Changing a minibinder against a Hyphomicrobiales NUDIX hydrolase

The target was a NUDIX hydrolase from Hyphomicrobiales.

Target sequence: MSKVPLRAHLLHFIFRFTRPMTMGVRIVVLNDVQEILLVRHTYIDGWYLPGGGVEIGHTAAHTAGKELFEETGITCLCEPKLFAVYANKKVTKRDHVLLYKVEKWEQTKAFAANWEIKEAGFFALDALPANTTQSTKDRLAEMLDGKEISQIW

Starting binder: SQEEMLAMVRVMEAALEANEELAERIVEDDDDDDDDEDDDEELKLLAKIAKEIYFAYRRLVFRLQ

Structure prediction before any mutation:
Amino acid sequence: MSKVPLRAHLLHFIFRFTRPMTMGVRIVVLNDVQEILLVRHTYIDGWYLPGGGVEIGHTAAHTAGKELFEETGITCLCEPKLFAVYANKKVTKRDHVLLYKVEKWEQTKAFAANWEIKEAGFFALDALPANTTQSTKDRLAEMLDGKEISQIW
Amino acid sequence: SQEEMLAMVRVMEAALEANEELAERIVEDDDDDDDDEDDDEELKLLAKIAKEIYFAYRRLVFRLQ
């Protein structure tokens, strides 16, 4: 094997790890009285929409359903609907967040705190917890109040 | 803390960029035919390091999303 093909091969292998972008999902769930589902994680302060990173081999919609169930015990009864995609420049230039809404769902497993999620609950939109993240508030205004959709998370 | 995690994301991102730049220079400079076996081993080491940094970086980014 010549030196040029081997080194090009090694360089392309390196690029698999130095060039990829990352994607995550966040999920809006509203109950019958229009309260929003939020979670608190064990590793970071604040109330967030449920969500997680999109893994290799999975679709973003599949990930939305999977993370929602794993974090809160809620099962989607229909495919989550993509609302918008946002660049997440606050974290890294490489990251994007896909915001989903779940229209039909059921609590099929009772919520229980674990090593990752310490709390979950439904909150009135006009009485969100004080430490709800600003990104969450902004996205809810876009989705629910018709505010102009940002391109930044 | 969130600030500490964000700082670590920045460090890892810079490390991935430096890894890529170094790998590109090694391949570009190889036209001089010097120390080819050492260059190949260095590229293999850079690949291992890039992979390890990337997966740690990805885990941290997912927590901060």

All structures here were predicted, and every binding outcome was computed from them rather than measured.

Round 1 changed the binder by E20→N/K51→E/V61→I, and predicted binding was weaker. N20 kept a hydrogen bond to target T18 but, being neutral, lost the salt bridge to target R19. E51 and I61 kept their predecessors' partners. The missing charge was a plausible cause, though it was not tested alone.

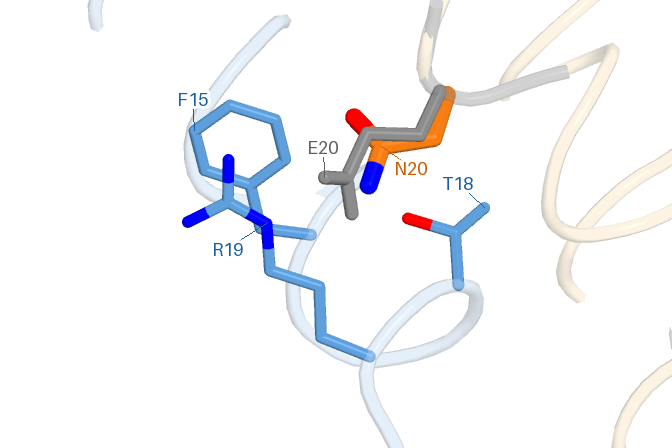
E20→N beside target F15, T18 and R19, with the old side chain gray, the new one orange and target residues blue. In every panel, a dashed line is a polar contact in that particular model; some don't hold up in repeat predictions, and the text doesn't count them.

Round 2 tried E20→D, which improved predicted binding and became the baseline. Aspartate kept everything glutamate had on the target: contact with F15, the hydrogen bond to T18 and the salt bridge to R19. The shorter acid may have held these with less flexibility. Binder V61 also gained contact with target T22.

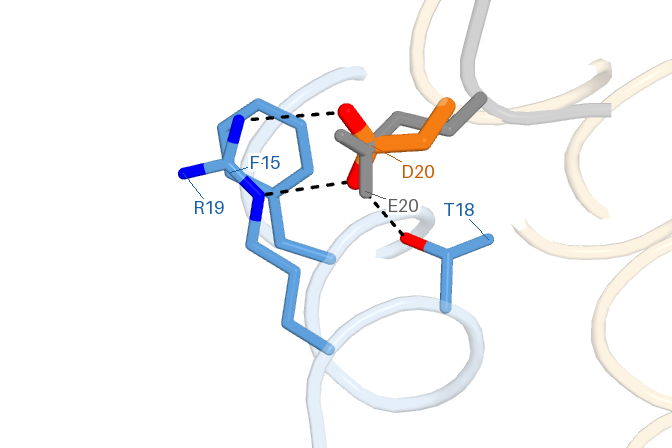
E20→D with target F15, T18 and R19.

With R58→H/F62→M in round 3, predicted affinity was much lower. Histidine, shorter and mostly uncharged, lost arginine's salt bridge to target E55 and only grazed target T22. Methionine still met target G53 but no longer V54. Either loss could have mattered.

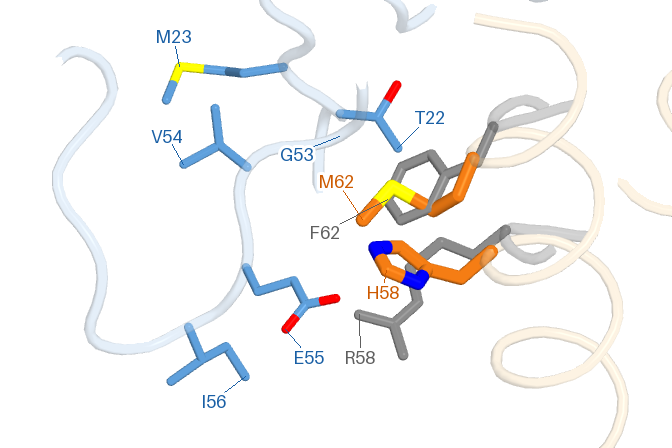
R58→H/F62→M near target T22, G53, V54 and E55.

Round 4, D20→P/A23→L, was predicted to impair binding severely. The binder could not be placed reliably, so its new contacts were unknown. Proline removed the acid facing target R19 and tends to disrupt helices, while leucine may have crowded target I14, where alanine had rested.

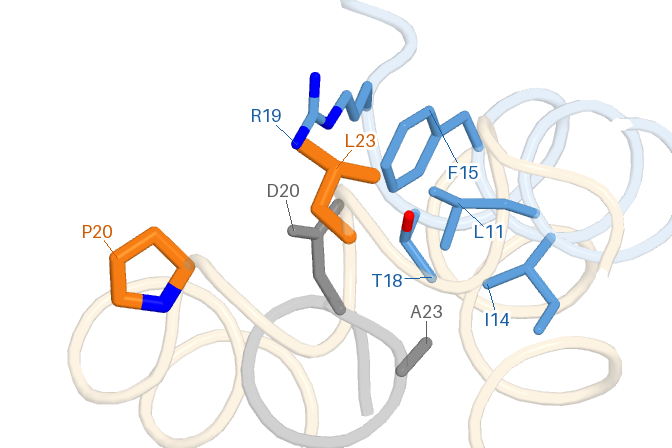
D20→P/A23→L laid onto the earlier design's pose, with target I14, F15, T18 and R19.

In round 5, K51→M gave weaker predicted binding. Methionine lay against target F17 just as lysine had, so the more hydrophobic side chain found no new partner. Binder E13 lost contact with target K93, and binder V61 with target T22, but the local contacts did not explain the result.

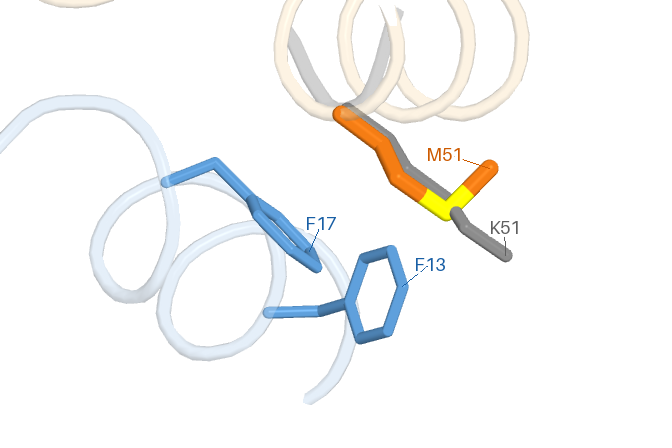
K51→M beside target F13 and F17.

F62→N, in round 6, greatly reduced predicted binding. The phenyl ring had covered target G53 and V54, whereas the small, polar asparagine hardly reached G53. Binder R58 also traded its salt bridge to target E55 for a hydrogen bond to the backbone of target V54. This suggested that position 62 needed nonpolar bulk.

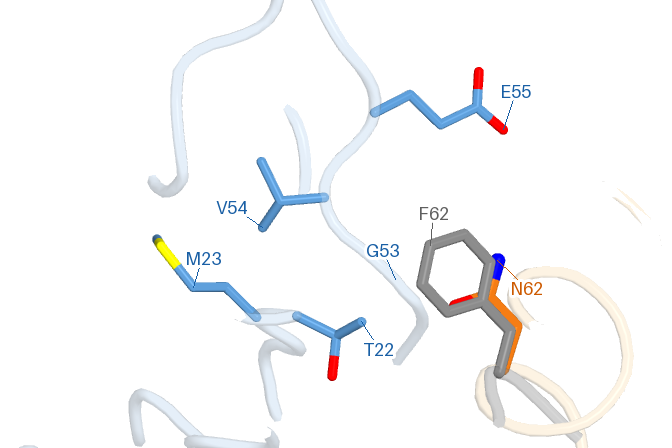
F62→N near target G53, V54 and E55.

Round 7 introduced L6→W/R63→W, and the variant was expected to be a far weaker binder. W6 made fuller contact with target K90 and V91, but W63 largely lost arginine's contact with target Y43. The bridge from binder R58 to target E55 went too, as did contacts by binder V61 and L64. One or both large rings may have displaced the end of the second helix.

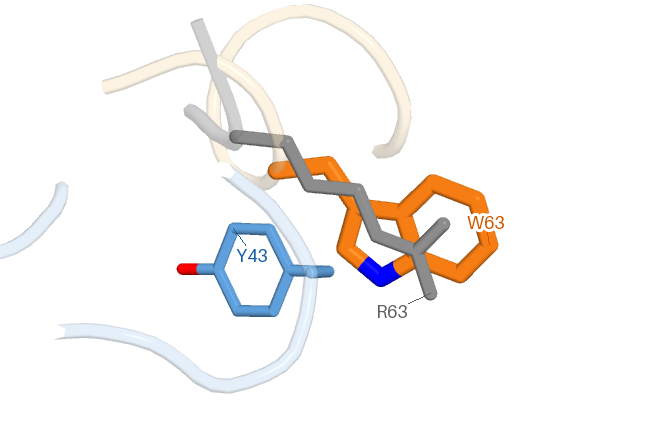
R63→W beside target Y43.

For Y57→W/R63→A in round 8, predicted binding was stronger, and both changes were carried forward. Tryptophan gave up tyrosine's hydrogen bond to target T92 but spread across target T22, T92 and R94. Alanine was enough to keep contact with target Y43, and binder F62 now reached target M23. The broader ring may have helped, although neither change was isolated.

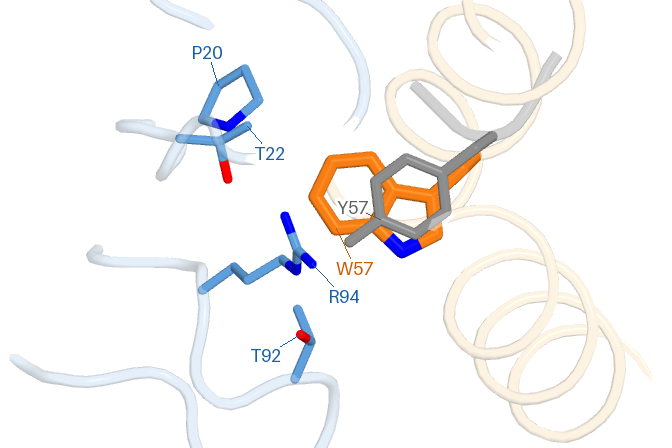
Y57→W among target P20, T22, T92 and R94.

Round 9 made D36→E/A63→I and lowered predicted affinity. D36 had held target R7 through a salt bridge and a backbone hydrogen bond, but the longer glutamate only brushed it. I63 added contact with target I44, while binder M5 lost its own. Loosening the hold on R7 was one possible cause.

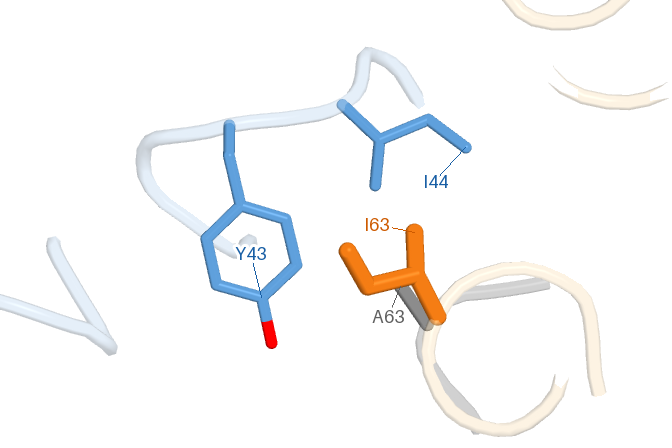
A63→I beside target Y43 and I44.

Predicted binding fell sharply with D20→E/Y54→K in round 10, and no dependable complex emerged. Y54 had rested against target F17 and P20, a nonpolar patch poorly suited to a charged lysine. Since earlier designs had docked with E20, losing the aromatic ring was the likelier problem.

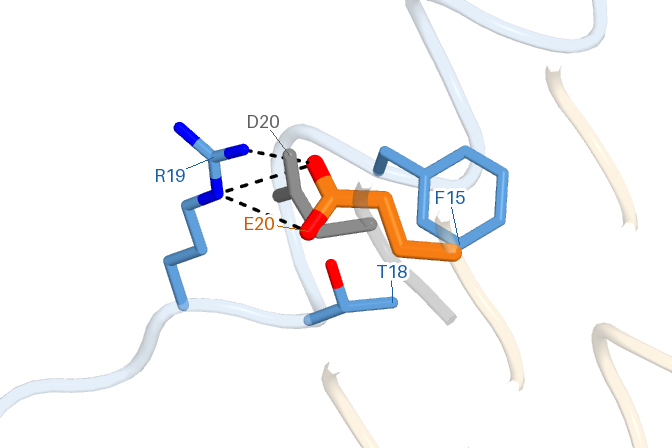
D20→E with target F15, T18 and R19.

Round 11, E24→Q, left predicted binding essentially unchanged, and the baseline stayed. Glutamine kept the contact with target F15 but lost the salt bridge to target R19. That bridge seemed dispensable, perhaps because binder D20 still paired with the same arginine.

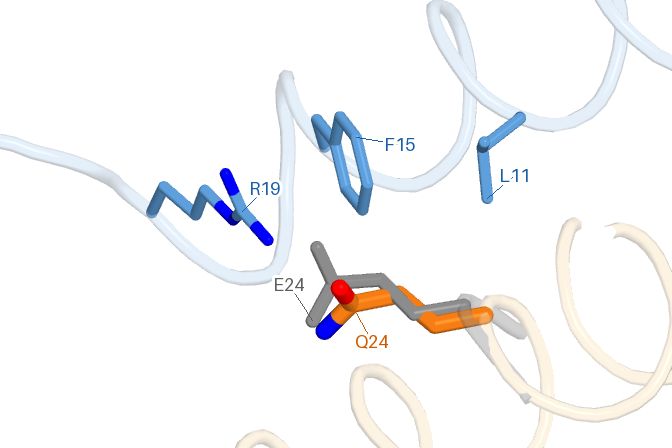
E24→Q near target L11, F15 and R19.

Round 12 tested D20→E alone, and predicted binding was reduced. Glutamate made the same contacts with target F15, T18 and R19, though neighboring binder N19 lost touch with T18. As in round 2, the shorter acid was favored, probably through a subtle difference in fit.

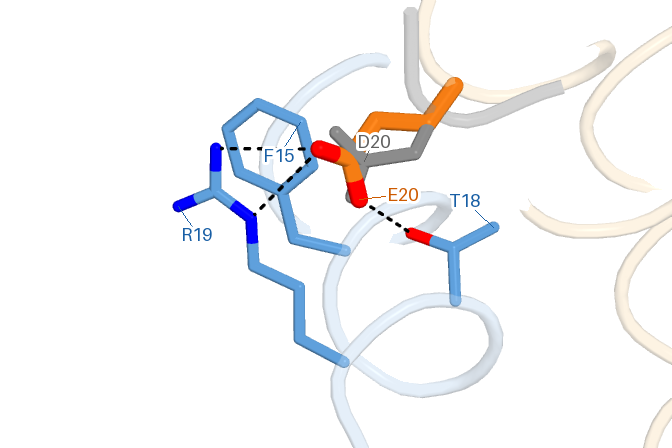
D20→E beside target F15, T18 and R19.

In round 13, R10→Q/V61→I made predicted binding much weaker. R10 had hydrogen-bonded to the backbone of target K90, and the shorter glutamine bonded to that of target V91 instead. I61 kept target T92 and D95 but lost V91. Both changes altered the grip on one target loop, and their effects could not be separated.

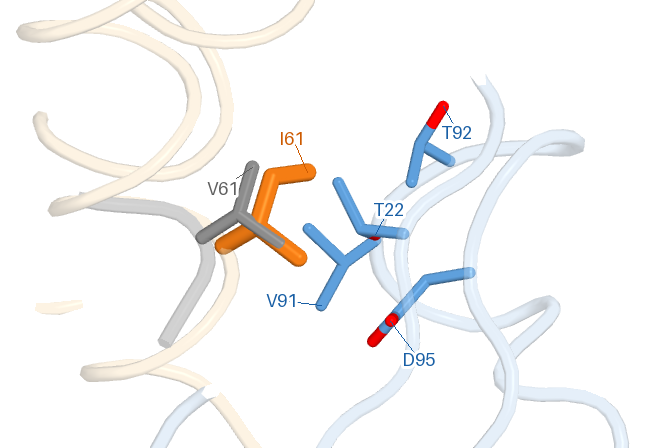
V61→I among target T22, V91, T92 and D95.

Round 14 combined E13→N/D36→E/A63→M, with far lower predicted affinity. The binder's position became too uncertain to read contacts. E13 had hydrogen-bonded to target T92 and formed a salt bridge with target R94, which neutral asparagine could not reproduce. Disturbing this along with the D36 bridge to target R7 may have weakened two separate anchors.

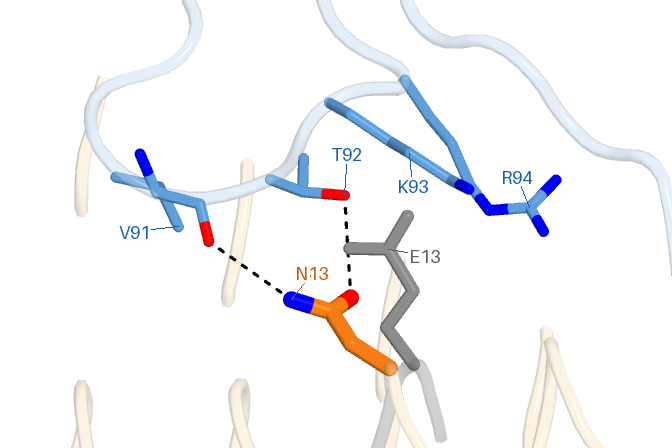
E13→N near target T92, K93 and R94.

Q2→W/N19→I/A47→G, in round 15, was predicted to improve binding and became the baseline. W2 gave up glutamine's hydrogen bonds to target Y48 and the D45 backbone, but spanned target I44, K90 and V91. I19 offered target T18 a nonpolar neighbor. G47 had little contact with target F13 and I14, yet binder L46 now reached I14, and binder V27 and D40 gained contacts along the same target helix. Closer packing may have explained the gain, but no single change could be credited.

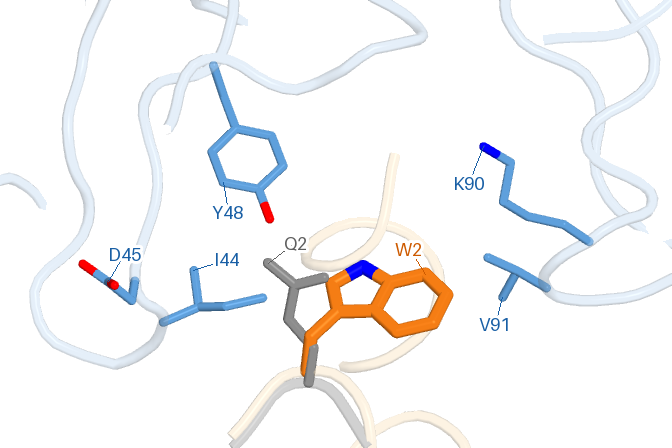
Q2→W among target I44, D45, Y48, K90 and V91.

Round 16 brought E37→K/R58→K, and predicted binding was weaker. Neither residue at position 37 touched the target consistently. K58 kept the salt bridge to target E55 and met target T22, but lost the hydrogen bond to the backbone of target V54. Arginine's branched tip may have served both partners better, though K37 also put a positive charge near the acids holding target R7.

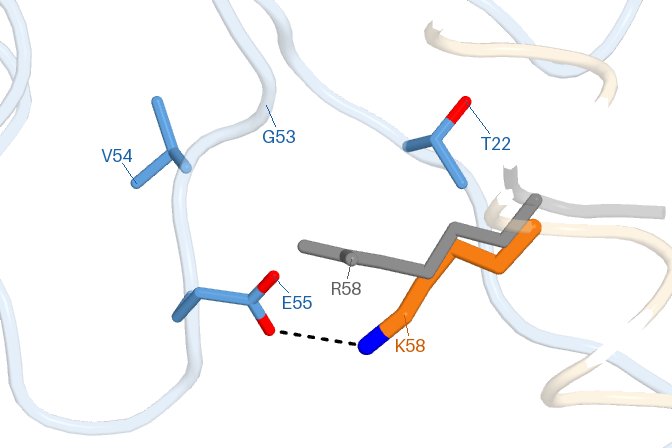
R58→K near target T22, V54 and E55.

With F62→I in round 17, predicted binding stayed about the same, and the baseline was kept. Isoleucine lost target T22, M23 and G24, but lay against target G52 and G53 and retained the backbone hydrogen bond to target R26. Set beside round 6, this suggested that a bulky hydrophobe could serve here without being aromatic.

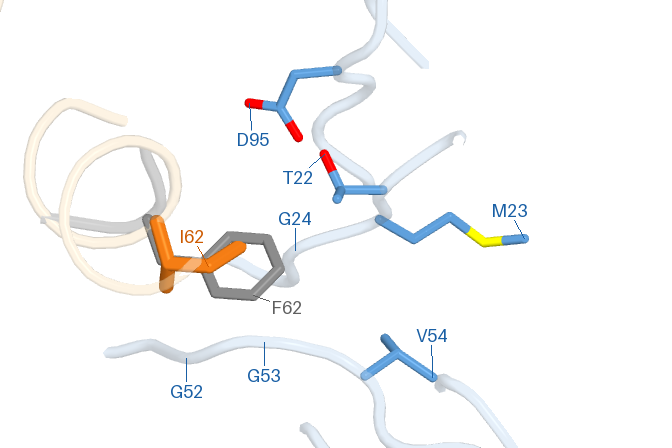
F62→I among target T22, M23, G24, G52 and G53.

The best design was the one from round 15, carrying Q2→W/N19→I/E20→D/A47→G/Y57→W/R63→A. It was expected to be a much stronger binder than the start, and its interface was modelled with confidence.

Final binder: SWEEMLAMVRVMEAALEAIDELAERIVEDDDDDDDDEDDDEELKLLGKIAKEIYFAWRRLVFALQ

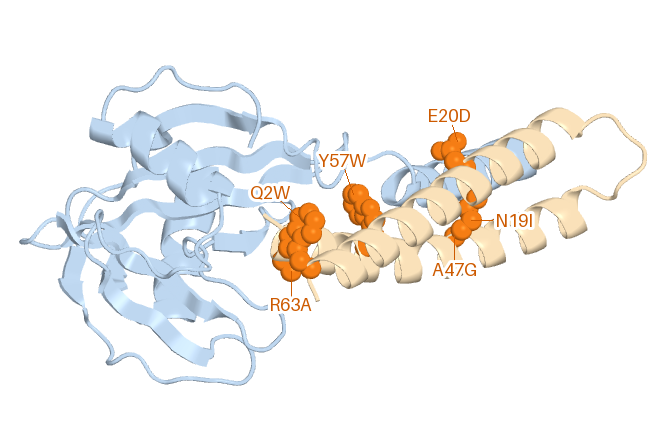
The final complex, with the target pale blue, the binder pale orange and side chains that differ from the start as orange spheres.

For this target, the predictions favored acids facing its arginines: binder D20 at R19, E13 and E17 at R94, and D30, D36, D39 and D40 around R7. They also favored binder R58 reaching target E55 and the V54 backbone, and binder R10 reaching the target K90 backbone. Nonpolar contact came from binder L43 and L46 at target I14, Y54 at target F17 and P20, W57 at target T22 and R94, and W2 and V61 at target V91. The clearest preferences, shown by single changes, were aspartate over glutamate at binder position 20, lysine over methionine at 51, and phenylalanine or isoleucine at 62. The charge at 24 appeared optional.

The predictions argued against a small polar residue at binder position 62. On the less certain evidence of combined changes, they also disfavored proline at 20, lysine at 54, replacing R10, E13 or R58, lengthening D36 or V61, and large side chains at 63.